# Mutating a minibinder against toxin ParE1/3/4

The target is toxin ParE1/3/4 from Hyphomicrobiales.

Target sequence: MRHIRWSTAAEADFDEIITFIAAANHVAAEKIEQLIEDRVDRLRDFPNLGRIGKPENTRELLIIGTPYFAVYILDSDPLVLRILHGAQRWPPTDPE

Starting binder: MSRRELLEKRAELKGIIAEVKKQLAEQKEIIKGTERELRAAGGKSPSLIALLAALKQNYRQGQQLLRDFQRELREVERALN

All structures and outcomes here are computed predictions, plausible but not checked by experiment.

## Round 1: E26->R

Binder E26, on helix 1, forms a salt bridge with target R39. Basically, E26->R pushes predicted binding sharply downward. The new arginine sits close to R39, and binder L55 loses its contact with target T66. Turning an attractive charge pair into a repulsive one is the likely cause. The starting design remains the baseline.

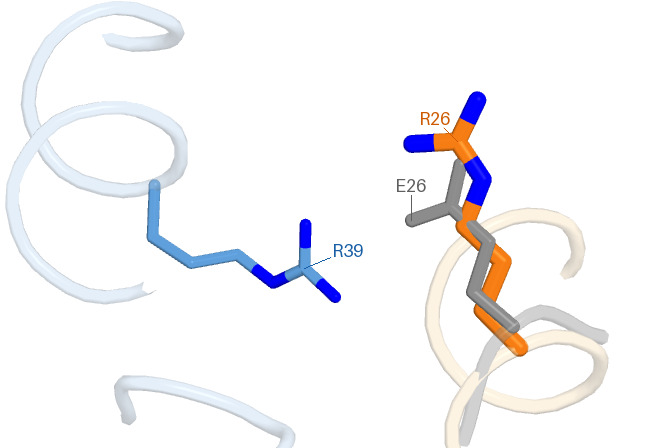
E26->R beside target R39, with the old side chain in gray, the new one in orange and target residues in blue. Dashes in these pictures mark polar contacts in a single prediction; the text follows the consensus of the predictions, so the two can differ.

## Round 2: I16->M

Binder I16, also on helix 1, rests against target loop residues F46 and N48. When I16->M is applied, contact with the target should strengthen. Methionine keeps both partners and adds target L49, probably because its longer, unbranched chain reaches further into this largely hydrophobic patch. M16 joins the baseline.

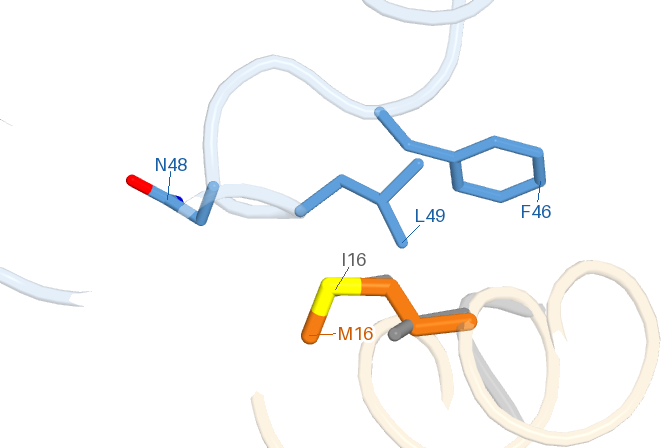
I16->M with target F46, N48 and L49.

## Round 3: L7->E + Q27->A

Both positions are on binder helix 1. L7 has no consistent target contact, while Q27 lies against target I64 and G65. The double mutant comes out with enhanced predicted binding.

E7 stays off the interface, and A27 touches only I64. Binder I30 now meets target G65 and binder L51 meets target P67, although binder L24 slips off I64. A smaller residue at 27 may let the helices settle against this loop, but neither mutation is tested alone. Both enter the baseline.

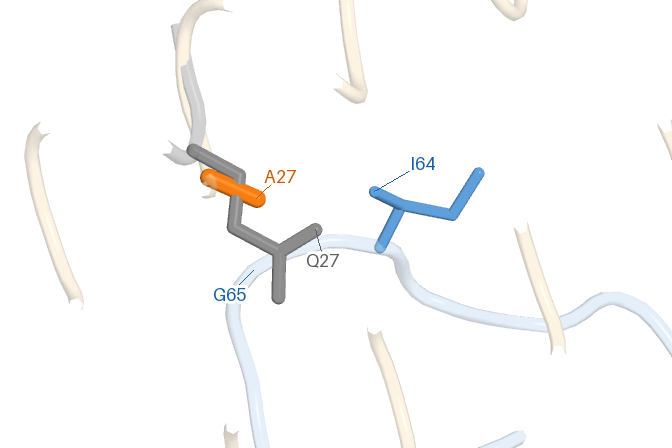
Q27->A with target I64 and G65.

## Round 4: D68->Q

Binder D68, on helix 2, pairs with target R51 in the starting design but only grazes it in the baseline. In the D68->Q variant, the binder's modelled hold on the target is essentially unchanged. Glutamine finds no lasting partner, which suggests the marginal charge pair contributes little. The baseline keeps D68.

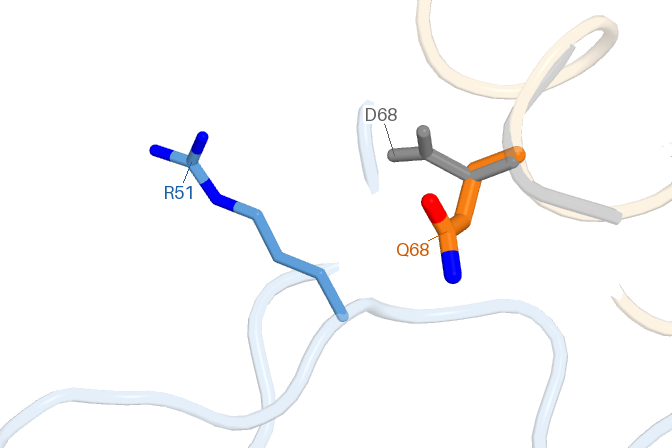
D68->Q near target R51.

## Round 5: E26->W + L55->R

Binder E26 has its salt bridge to target R39, and L55 on helix 2 leans on target T66. According to the structural model, this pair decreases binding to the target.

W26 merely brushes target L35 and R39, and R55 does the same to I32 and G65. Binder L24 regains target I64, but A27 loses it, and binder A54 leaves target P67. Trading two established contacts for glancing ones plausibly explains the drop, though the blame can't be divided. Neither mutation is kept.

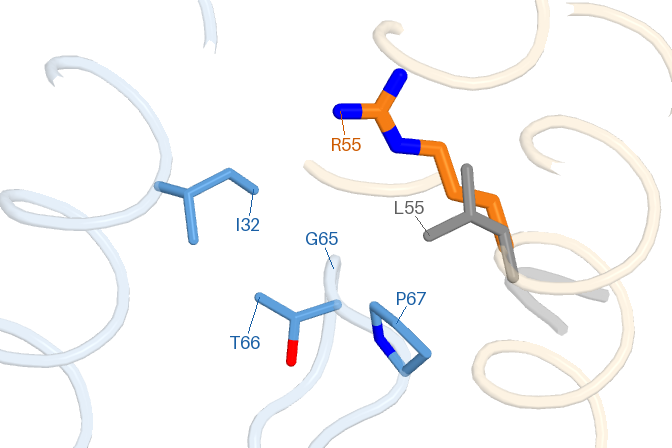
L55->R with target I32, G65, T66 and P67.

## Round 6: E19->Q + L24->F

On helix 1, binder E19 lies against target R42 and F46 and forms a salt bridge with R42, while L24 hardly reaches target I64. The computed verdict on this variant is detrimental.

Q19 keeps both neighbors without the salt bridge, and F24 makes fuller contact with I64. Binder N58 loses its packing against target T66 and swaps a backbone hydrogen bond from G65 to target Y68. Either the missing charge or the added bulk could be responsible. The baseline stands.

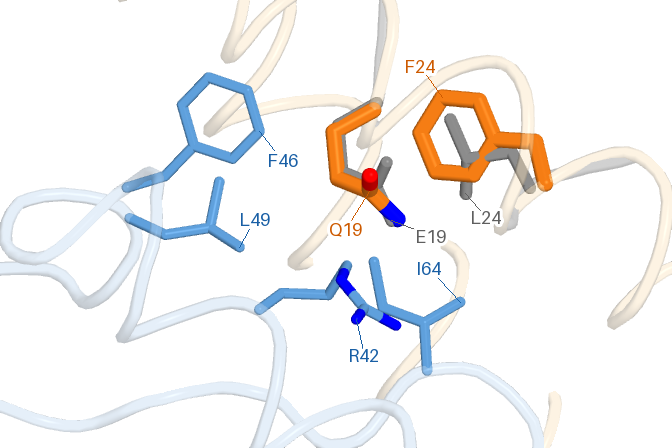
E19->Q + L24->F with target R42, F46, L49 and I64.

## Round 7: E19->W + N58->L

Binder E19 again starts from its contacts with target R42 and F46. N58, on helix 2, nestles against target L62, I64 and T66 and hydrogen-bonds to the backbone of I63, G65 and T66. Basically, the two mutations push predicted binding downward.

W19 spreads over target R39, R42 and L49, and L58 touches only target P67. Binder Q23 gains a hydrogen bond to R39, and binder L24 meets I64. Both mutated sites lose polar interactions, so this round alone can't say which matters. Both mutations are dropped.

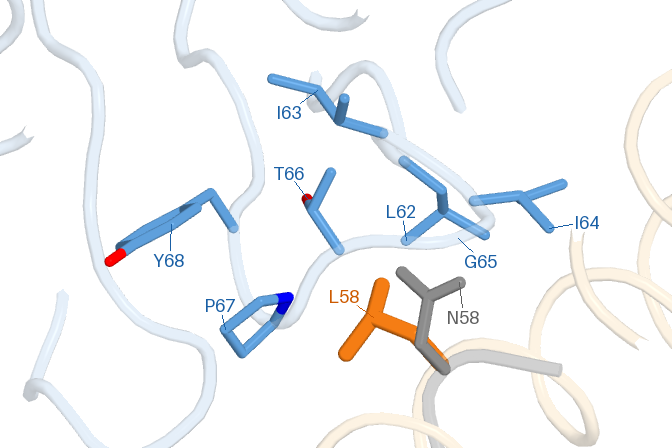
N58->L with target L62 through Y68.

## Round 8: Q23->I

Binder Q23, on helix 1, sits against target R39 and I64. With Q23->I applied, contact with the target should weaken substantially.

Isoleucine keeps the same two neighbors, but things shift elsewhere. Binder N58 loses its hydrogen bonds to target I63 and G65 and its packing on T66, gaining a bond to the Y68 backbone. Binder L24 and L55 pick up I64 and G65, respectively. A rigid, branched, nonpolar side chain may fit poorly beside R39, though the contacts don't fully explain so large a drop. Q23 stays.

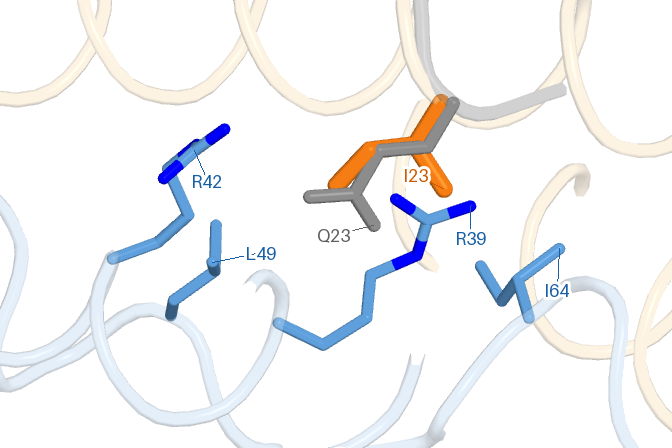
Q23->I with target R39, R42, L49 and I64.

## Round 9: M16->Y + Q61->F

Binder M16 covers target F46, N48 and L49, and Q61 on helix 2 touches target strand residue L62. This double mutant shows diminished binding in the prediction.

Both aromatics keep the old partners, and Y16 adds a hydrogen bond to the N48 backbone. However, binder E12 loses its bond to N48, and binder N58 exchanges its bonds to I63 and G65 for one to Y68. One or both rings may be too bulky to sit without nudging their neighbors. The baseline is unchanged.

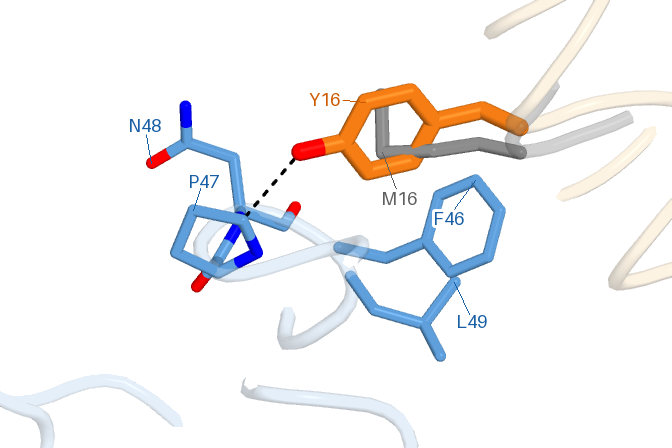
M16->Y with target F46, P47, N48 and L49.

## Round 10: F69->V

Binder F69, on helix 2, rests on target L49. In the F69->V variant, the predicted hold is about the same. Valine makes no sustained target contact, and binder M16 lets go of target N48. The ring's contact seems dispensable, perhaps because M16 also covers L49. The baseline retains F69.

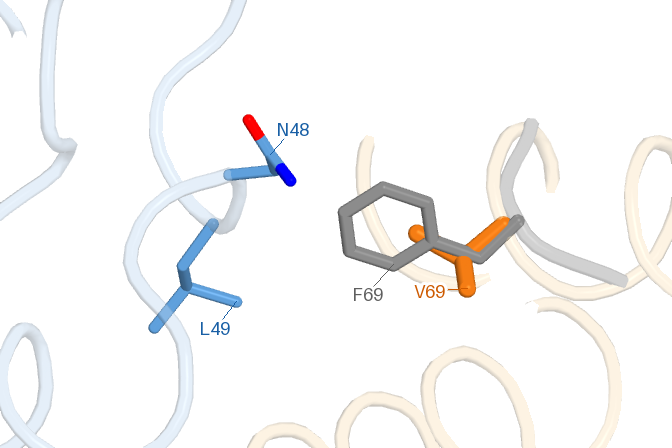
F69->V near target N48 and L49.

## Round 11: E12->R

Binder E12, on helix 1, touches target N48 and hydrogen-bonds to it. According to the model, E12->R leaves binding largely unaffected. Arginine only skims N48, so the hydrogen bond appears to matter little. Unlike position 26, this site puts the new arginine near no positive target residue, which may be why reversal is tolerated. E12 stays.

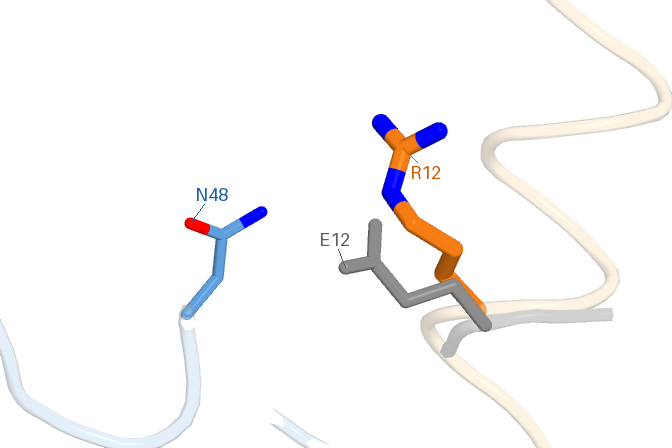
E12->R beside target N48.

## Round 12: N58->L

This time binder N58, with its backbone hydrogen bonds to target I63, G65 and T66, is mutated alone. The computed effect is inconsequential.

Leucine lies against target L62 and P67, while binder Q61 gains a hydrogen bond to target R51 and binder L65 reaches L62. These contacts may offset the lost bonds. That points toward E19->W, or the combination, as the problem in round 7, and cautions against blaming other drops on N58's bonds alone. The baseline keeps N58.

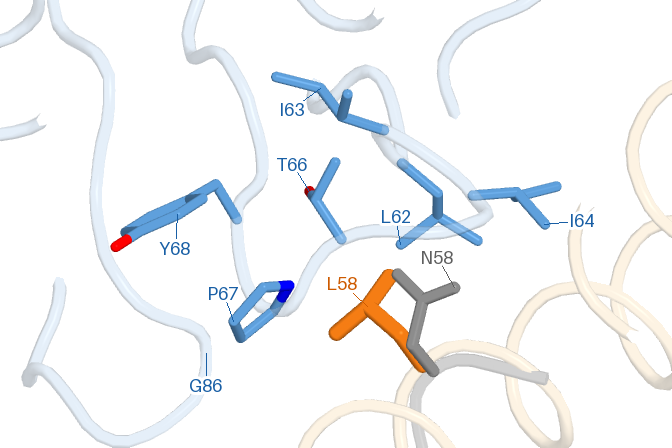
N58->L with target L62, I63, I64, T66, P67, Y68 and G86.

## Round 13: E12->D

Back at binder E12, the existing contacts are packing and a hydrogen bond with target N48. Basically, E12->D moves predicted binding nowhere. The shorter acid keeps the hydrogen bond and gives up the packing, consistent with an undemanding position. It is not carried forward.

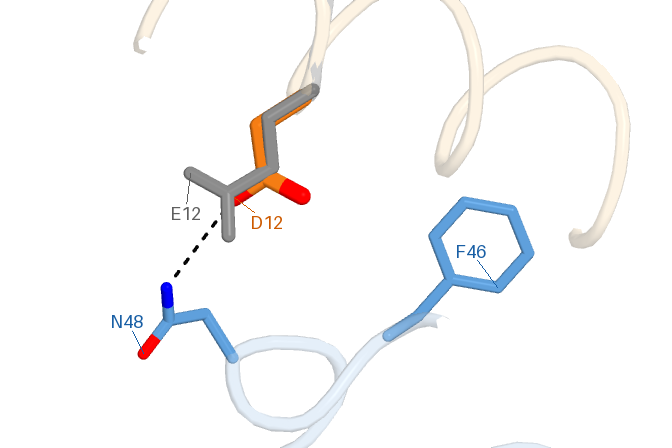
E12->D with target F46 and N48.

## Round 14: E19->M + Q23->R

Binder E19 contacts target R42 and F46, and Q23, a turn along the helix, contacts R39 and I64. When both mutations are applied, binding is expected to weaken.

M19 keeps its neighbors but cannot form the R42 salt bridge. R23 keeps its own and pairs with target D38, yet it also lies close to both R39 and R42. Removing an acid and adding a base beside two arginines probably outweighs the new salt bridge. Neither mutation is adopted.

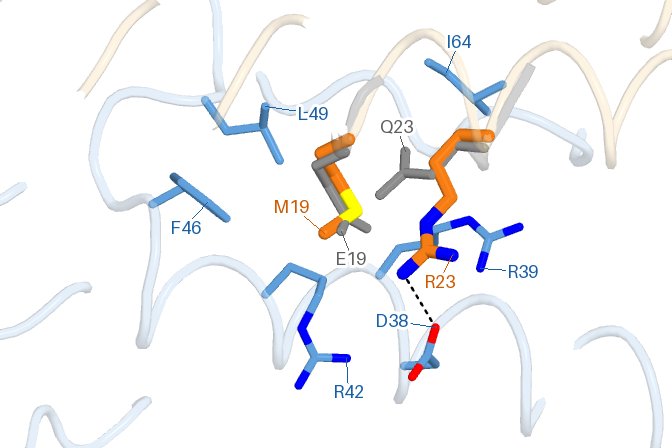
E19->M + Q23->R with target D38, R39, R42, F46, L49 and I64.

## Round 15: E12->I + E19->T

These two binder glutamates supply the hydrogen bond to target N48 and the salt bridge to target R42, respectively. In the double mutant, predicted binding is roughly preserved.

I12 grazes target F46, and T19 touches only R42. Binder I30 gains target L35, binder M16 loses N48, and binder E26 moves near the like-charged target D38. The R42 salt bridge is apparently not indispensable, though the contacts don't show clearly why this pair is tolerated. The baseline stays put.

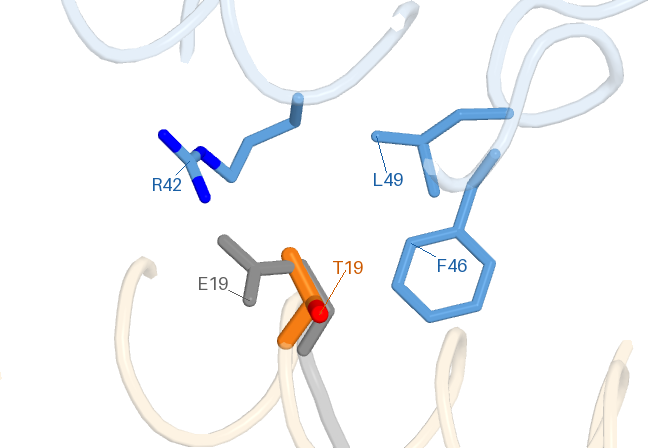
E19->T with target R42, F46 and L49.

## Round 16: M16->L + E19->D

Binder M16 spans target F46, N48 and L49, while E19 lies along F46 and R42 and pairs with the latter's charge. In this variant, the binder's computed hold on the target is weaker.

L16 loses N48, D19 keeps the salt bridge but no longer packs along R42, and binder I30 gains target L35. Shorter reach at either site may be the cause. Keeping the charge is evidently no guarantee, and both mutations are discarded.

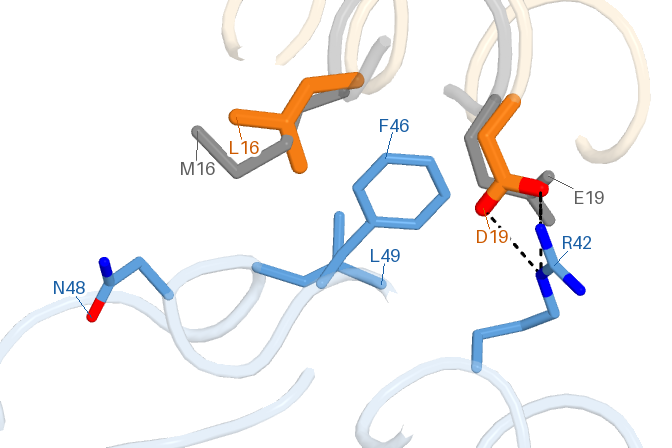
M16->L + E19->D with target R42, F46, N48 and L49.

## Round 17: A27->R + F69->M

Binder A27 touches target I64, and F69 touches target L49. The model predicts that this pair greatly decreases binding.

R27 lies on I64 and G65 but brings its charge close to target R39, and M69 scarcely meets L49. Binder I30 loses G65 as binder L24 gains I64. Since position 69 tolerates valine, R27 is the likelier culprit, echoing the repulsion in round 1, though it isn't tested alone. The baseline holds.

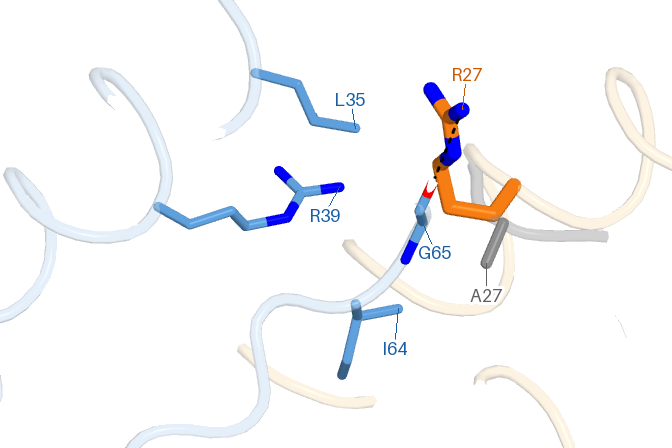
A27->R with target L35, R39, I64 and G65.

## Round 18: A54->S

Binder A54, on helix 2, sits against target P67. The predicted verdict on A54->S is no real change. Serine keeps that contact, and its small hydroxyl seems to be accommodated without adding anything. A54 stays.

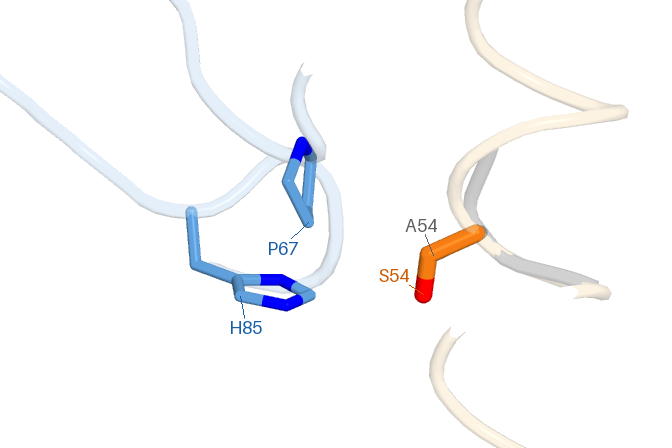
A54->S with target P67 and H85.

## The final design

The best design is the baseline from round 3, carrying L7->E + I16->M + Q27->A. It is predicted to bind far better than the start, and its interface is modelled with confidence.

Final binder: MSRRELEEKRAELKGMIAEVKKQLAEAKEIIKGTERELRAAGGKSPSLIALLAALKQNYRQGQQLLRDFQRELREVERALN

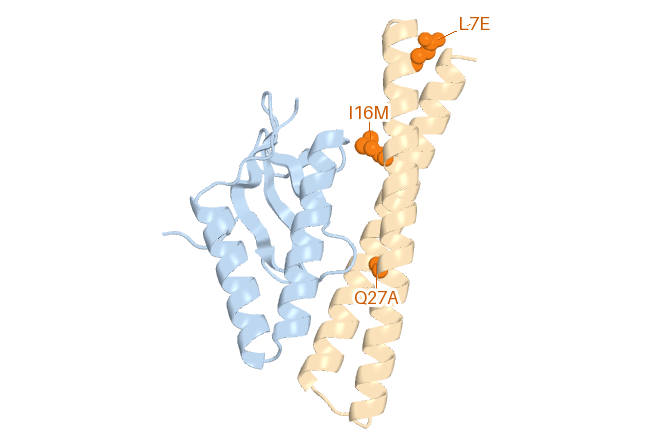
The final complex, with the target in pale blue, the binder in pale orange and the mutated side chains as orange spheres.

## What this target wants

The predictions favor keeping positive charge away from target R39 and R42. Binder position 26 does best as glutamate, and 23 as glutamine, whose replacement by isoleucine is very costly. Every variant with arginine at 23, 26 or 27 fares worse. Glutamate is also the safest choice at 19, although threonine is tolerated alongside I12.

For the target's F46, N48 and L49 patch, the predictions favor a long, flexible hydrophobic residue at binder position 16, with methionine the clearest single gain. Against the target loop from I63 to P67, they favor the arrangement with a small A27, supported by binder I30, L51, A54 and L55. Position 58 accepts either asparagine's hydrogen bonds or leucine's packing.

Binder positions 12, 68 and 69 look forgiving, and 54 accepts serine. New aromatics at 16, 19, 24, 26 and 61 appear only in double mutants with weaker predicted binding, so adding bulk to gain contact finds no support here.